A helical minibinder against a bacterial pleckstrin homology domain

The starting design was a helical minibinder of 88 residues, which lay with its second, third and fourth helices against the strands and loops of its target, a bacterial pleckstrin homology domain-containing protein from Bacillota. All structures and effects on binding described here were a prediction model's estimates, presumably reasonable but never measured.

Target sequence: MPELSPKIVGLMSTKLDDGLGMFEFLIGSNEEVLLSYKSVRDRLIVTNKKLLIIDVQGVTGRKKEYMVLPYSKLTGFSCESAGTFDMDAELKVWASAINQVEFQFLKGTDIRPLAKVLNEQLCG

Starting binder sequence: GESKKEIKKAQKEMKKFIKETLKELRKKIDFGLSKKQGKKFYKMFEDSMLSNLKYEAILKIFLEDKDFFREYFVDFYKYFGEVFRRSQ

This is the structural model for those sequences.
């Protein structure tokens, strides 16, 4: 089993439709984008069914890697700093095929909506 | 070491770029904020952008393609300026 512990940094909130053409082929007919976060090159898309991580790489920046983490395959999550707006925020999720995925957000990014979605999807 | 010295130099360059770009955008894009509201917004936005400095991966992108980083900066400036305006 491959162990993969990706770390996505520099995330900030962005418009729900920002970059939609890039990833809409991975959004199903009964699936809705709930939150959108973006760093300089990477994105975290939060839907009612999954986390979708887009990692832009390659020599020209045209190569993209898409990581799909369905909520049904997540075993837990954690968040740090109780969501204060003045502090850096951190959130981790765990999945059986991946040891953990860590998201670090730029100062001023509100992660409470993401924490709420994860709580509802994993516990609800 | 040399790696640490190179990182510090890149951080200084990126910090200058962020501050200069923000100064330029303040002159060109008006959100209709009061002086007090504007001061608060510019401080918050600057702090957010400066928090990129701690990430080596982002420093590398900045050094590799400053125009791309500027596009990212401008897009977020416009978005968060409007979000801040509506919240007042």
């Amino acid at each position: 089993m491959p162990e993969l512990s990706p770390k996505i940094v520099g995330l900030m909130s962005t418009k729900l439709d920002d970059g939609l053409g890039m990833f809409e082929f991975l959004i199903g007919s009964n699936e809705e984008v709930l939150l959108s976060y973006k760093s300089v090159r990477d994105r975290l898309i939060v839907t009612n069914k999954k986390l979708l991580i887009i990692d832009v790489q390659g020599v020209t920046g045209r190569k993209k890697e898409y990581m799909v983490l369905p909520y049904s395959k997540l075993t837990g999550f954690s968040c740090e700093s109780a969501g204060t707006f003045d502090m850096d925020a951190e959130l981790k999720v765990w999945a059986s095929a991946i040891n953990q995925v860590e998201f670090q957000f730029l100062k001023g990014t509100d992660i409470r909506p993401l924490a709420k979605v994860l709580n509802e999807q994993l516990c609800g | 070491g040399e790696s640490k010295k190179e990182i510090k130099k890149a951080q200084k360059e990126m910090k200058k770029f962020i501050k200069e770009t923000l100064k330029e955008l303040r002159k060109k894009i008006d959100f209709g904020l009061s002086k007090k509201q504007g001061k608060k917004f510019y401080k918050m936005f600057e702090d957010s952008m400066l928090s990129n400095l701690k990430y080596e991966a982002i420093l590398k992108i900045f050094l590799e393609d400053k125009d791309f980083f500027r596009e990212y900066f401008v897009d977020f400036y416009k978005y968060f300026g409007e979000v801040f305006r509506r919240s007042q």

Binder residues S48, M49, F76 and F80 gathered around the target's M12, while I58, I61, F68, F69 and Y72 covered the target loop containing V40 and R41. The binder's S48 and S51 hydrogen-bonded to the backbone of target K107, and its K54 and E64 formed salt bridges with target D88 and R41, respectively. Each step introduced one mutation into the template, meaning the best design up to that point.

The first step was N52L, in the binder's second helix, where the asparagine had rested against target L106. The mutation was predicted to be severely damaging, and the template was kept. The model could no longer place the binder with confidence, so there were no new contacts to interpret. Since leucine is close to asparagine in size, the polar amide or its flat shape may have mattered.

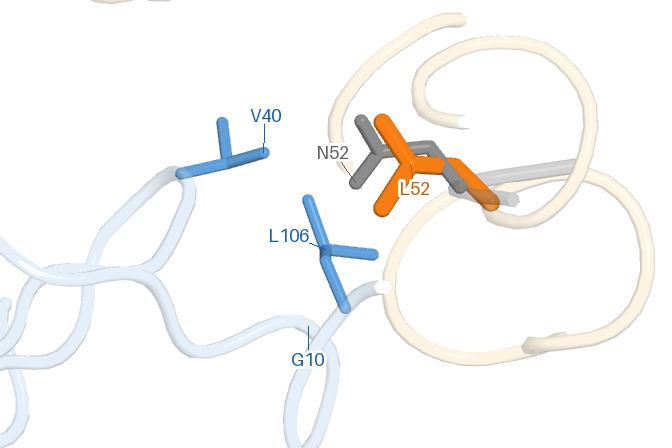
N52L near target G10, V40 and L106, with the old side chain in gray, the new one in orange and target residues in blue. Each close-up shows one of several predicted models, with close polar atoms joined by dashes; some don't hold up in repeat predictions, and the text doesn't count them.

F69L replaced a phenylalanine of the fourth helix that lay against target V40. By the model, this variant was less likely to bind, and it was set aside. Leucine still reached V40, but the smaller side chain probably covered the valine less fully than the ring had.

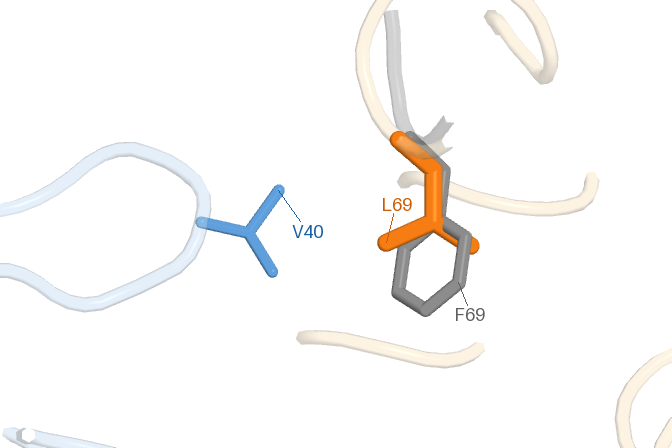
F69L beside target V40.

Farther along that helix, F80Q changed a ring that touched target M12 and S13. This was predicted to improve binding, and the variant became the template. Glutamine stayed against M12 and added a hydrogen bond to the backbone of S13, although the salt bridge from binder E64 to target R41 disappeared. An accessible stretch of strand backbone offers polar partners that an amide can satisfy and a phenyl ring cannot, which likely explained the gain.

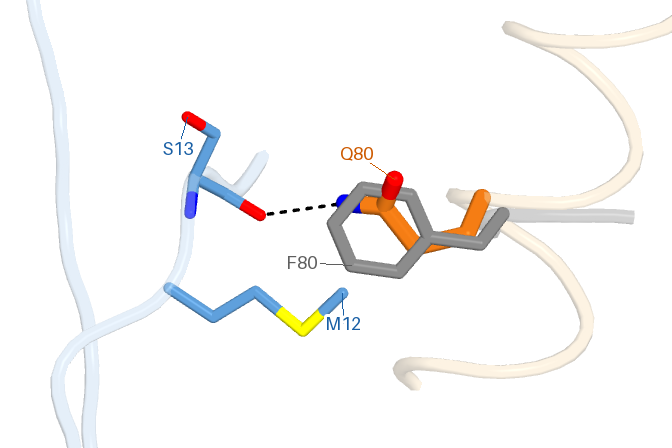
F80Q with target M12 and S13.

Y55K altered the loop after the binder's second helix, where tyrosine contacted target V9, G10 and Q104 and hydrogen-bonded to the glutamine. The model made the lysine variant far less likely to bind, and it was dropped. No reliable arrangement of the complex emerged. A flexible, charged chain was presumably a poor substitute for a flat ring on this surface.

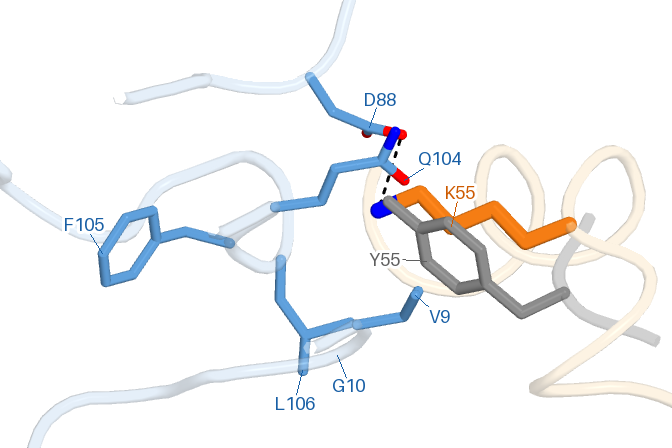
Y55K among target V9, G10, D88, Q104, F105 and L106.

The next step, S48M, exchanged the second-helix serine that touched target M12 and bonded to the backbone of target K107. It was predicted to impair binding greatly, so serine stayed. Methionine kept the M12 contact but lost the hydrogen bond, and binder Q80 also lost its bond to target S13. The position seemed to need a small hydroxyl-bearing residue more than extra hydrophobic bulk.

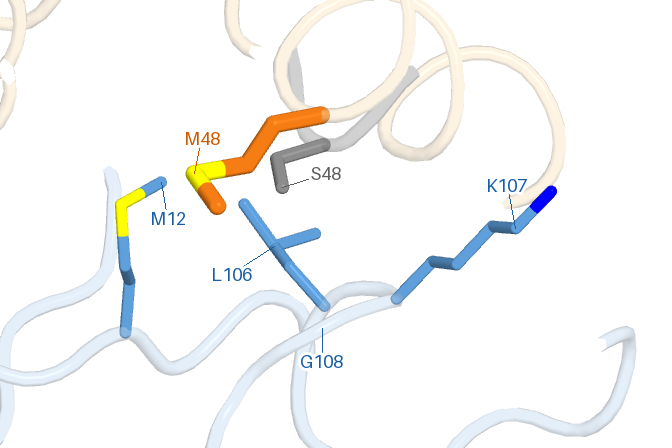
S48M with target M12, L106, K107 and G108.

Y72F removed the hydroxyl from a fourth-helix tyrosine lying on target S39 and V40. The predicted damage was large, and the template was unchanged. The ring still met both residues and now touched target K38 too, but binder S51 lost its bond to the target's K107 backbone and binder F76 parted from target T14. The ring's own contacts did not explain the result; the hydroxyl may have helped to hold the binder in register.

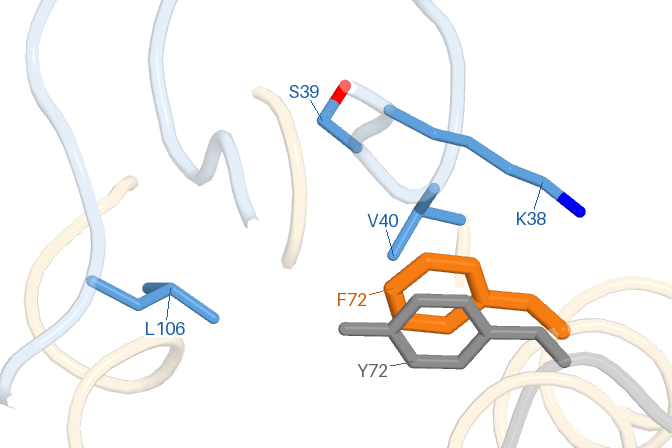
Y72F near target K38, S39, V40 and L106.

One turn away, F76Q replaced a phenylalanine in contact with target M12, T14 and K38. The mutation was predicted to be advantageous and joined F80Q in the template. Glutamine remained against M12 and K38 while hydrogen-bonding to T14 and the backbone of target S13. Packing shifted elsewhere, with binder F45 gaining contact with M12 and binder S48 losing it, among other changes. As at position 80, an amide appeared to suit a site where polar groups bordered the methionine.

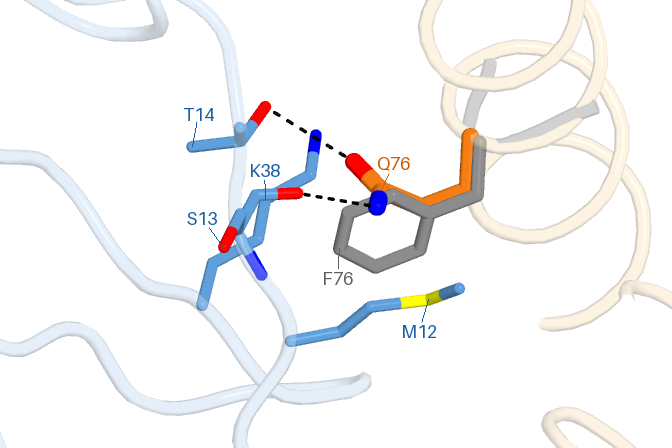
F76Q with target M12, S13, T14 and K38.

F68D put an aspartate in the fourth helix in place of a ring that, in this template, leaned on target V40. The resulting design was more likely to bind, by the model, and was carried forward. D68 gave up the valine for a salt bridge with target R41, and binder S48, K54 and I58 picked up contacts with target M12, D88 and V9, respectively. Pairing the arginine's charge was probably worth more than the hydrophobic contact it replaced.

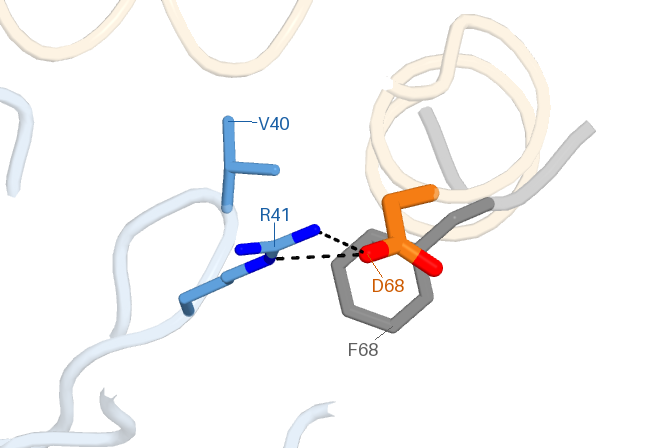
F68D beside target V40 and R41.

S48E returned to the binder serine that sat against target M12 and bonded to the target's K107 backbone. Binding was predicted to be badly impaired, and the mutation was not kept. The binder shifted on the target, with the glutamate now touching target V40 and forming a salt bridge with R41, and binder S51 also let go of K107. A long, charged side chain apparently could not fit the original site, and the new ion pair did not make up for the disruption.

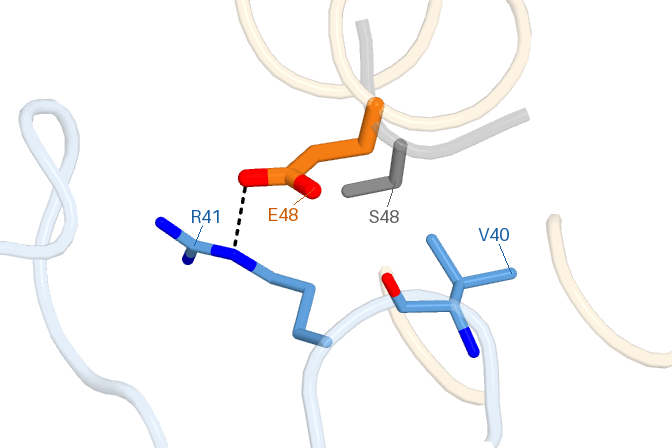
S48E with target V40 and R41, the old binder laid onto the new pose.

In S51D, the mutated residue was the other binder serine bonded to the backbone of target K107. This was predicted to be tolerated, with no clear gain, so the template stood. Aspartate preserved the hydrogen bond and pressed against K107, but brought its negative charge close to target D88. Binder E64 gained a contact with target V59, while binder F45 and K54 lost some packing. The gains and costs may have roughly cancelled.

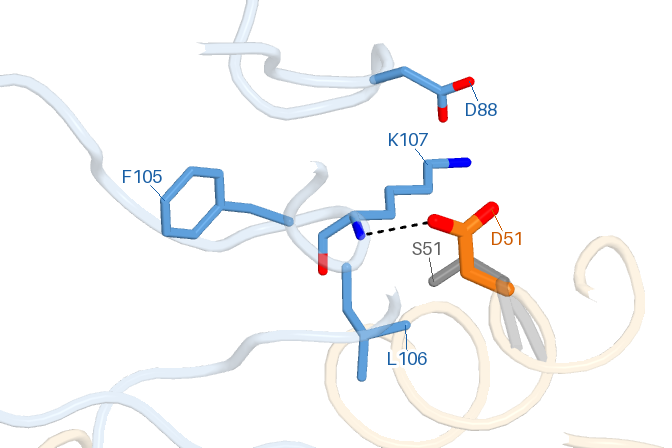
S51D near target D88, F105, L106 and K107.

D47A trimmed a second-helix aspartate that only grazed target K107. By the model, the variant was about as likely to bind as the template, which was retained. Alanine also just brushed the lysine, suggesting that the carboxylate had contributed little despite the opposite charge nearby.

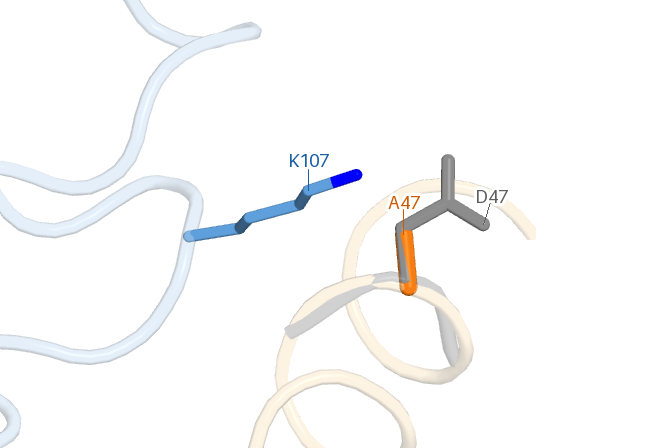
D47A beside target K107.

Q76R replaced the binder glutamine that lay against target M12 and K38 and hydrogen-bonded to T14 and the S13 backbone. It was predicted to impair binding, and glutamine remained. Arginine kept these contacts and added a salt bridge with target D18, but placed its positive charge near K38. Binder F45 and S48 also came away from M12, and binder Y72 lost a bond that it had by then formed with the backbone of target G10. Repulsion and added bulk plausibly outweighed the new bridge.

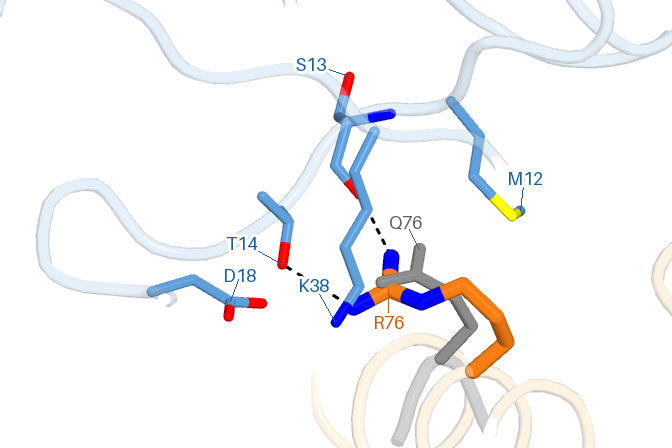
Q76R among target M12, S13, T14, D18 and K38.

Y55H revisited the binder's loop tyrosine, with its packing against target V9, G10 and Q104 and its hydrogen bond to Q104. The predicted effect was neutral, and the template kept tyrosine. Histidine lay against V9 and Q104 without the hydrogen bond or the G10 contact. Taken with the lysine variant, this suggested that a flat aromatic ring mattered more here than that particular bond.

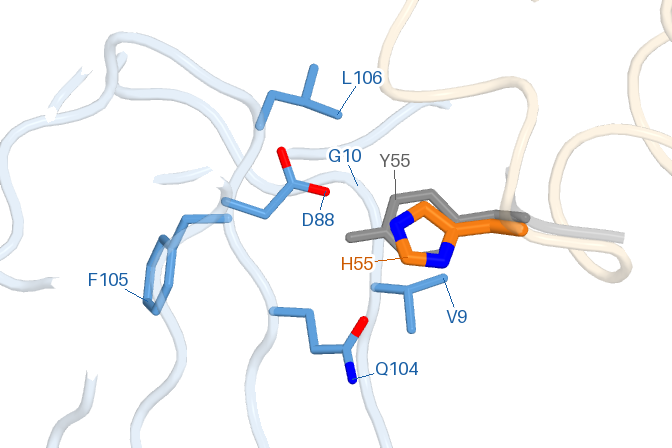
Y55H among target V9, G10, D88, Q104, F105 and L106.

D47K reversed the charge of the binder aspartate at the fringe of target K107. The reversal was predicted to be tolerated but brought no advantage and was not adopted. The new lysine settled against K107, as did binder S51. With acidic, neutral and basic residues all faring alike, position 47 seemed peripheral to recognition.

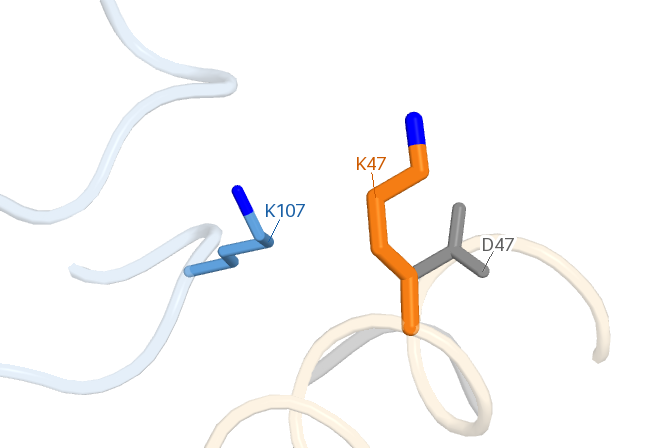
D47K beside target K107.

S48F placed an aromatic ring where the binder's serine touched target M12 and bonded to the backbone of target K107. This design was far less likely to bind, by the model, and was discarded. Phenylalanine spread over target M12, K107 and G108 but made no hydrogen bond, and binder Y72 lost its bond to the target's G10 backbone. Methionine, glutamate and phenylalanine had each added bulk and forfeited the K107 bond, so size, hydrogen bonding or both probably set the preference for serine.

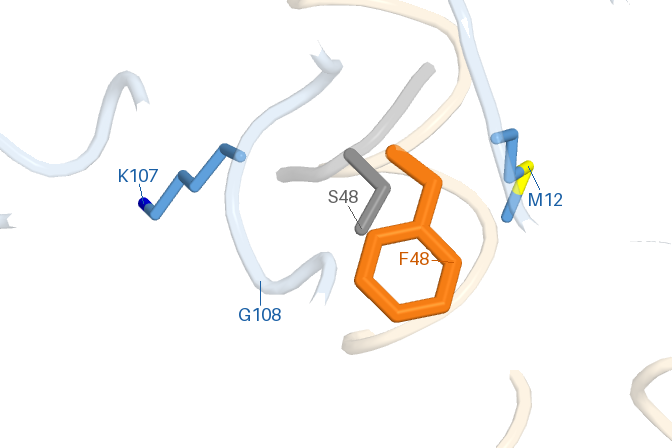
S48F with target M12, K107 and G108.

M49R changed the neighbouring binder methionine, which rested on target M12. The mutation was predicted to be highly damaging and was left out. Arginine made only glancing contact with target M12 and L106. Binder Y55 gained a hydrogen bond to target D88, but binder F45 left M12 and binder D75 lost a salt bridge it had acquired with target K38. A charged group was likely ill suited to the hydrophobic cluster around M12.

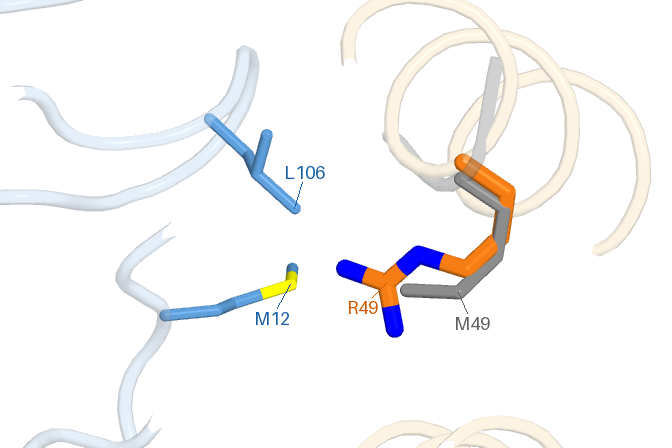
M49R near target M12 and L106.

The best design of the series carried F80Q, F76Q and F68D, and by the model it was far more likely to bind than the starting design. Its interface was predicted with confidence.

Final binder sequence: GESKKEIKKAQKEMKKFIKETLKELRKKIDFGLSKKQGKKFYKMFEDSMLSNLKYEAILKIFLEDKDDFREYFVDQYKYQGEVFRRSQ

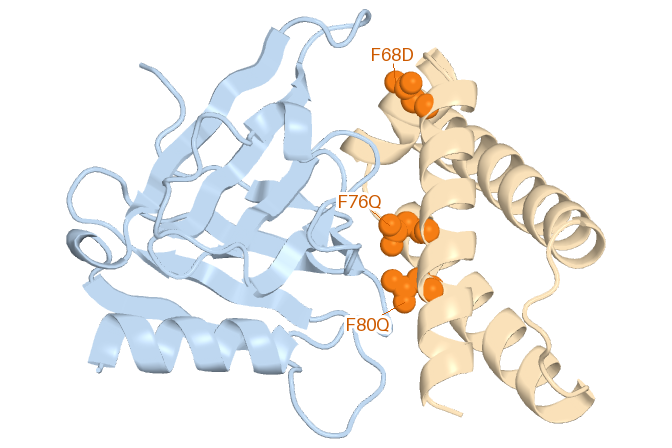
The whole final complex, with the target in pale blue, the binder in pale orange and the side chains from F68D, F76Q and F80Q as orange spheres.

The predictions favored a binder that covered the target's hydrophobic residues while pairing with the polar groups beside them. Binder F45 and M49 lay against target M12, and binder I61 and F69 against target V40, with phenylalanine preferred to leucine at 69. Glutamines at binder positions 76 and 80 combined packing on M12 with hydrogen bonds to the target's S13 backbone, and aspartate at 68 answered target R41. The model also favored a small serine at 48 for the target's K107 backbone, asparagine at 52, an aromatic ring at 55, and tyrosine at 72, which in the final complex bonded to the backbone of target G10 and K38.

Binder position 47 was permissive, and 51 accepted aspartate, which kept its backbone bond. The predictions argued against bulk at 48, leucine at 52, loss of the hydroxyl at 72, and long, positively charged side chains at 49, 55 and 76.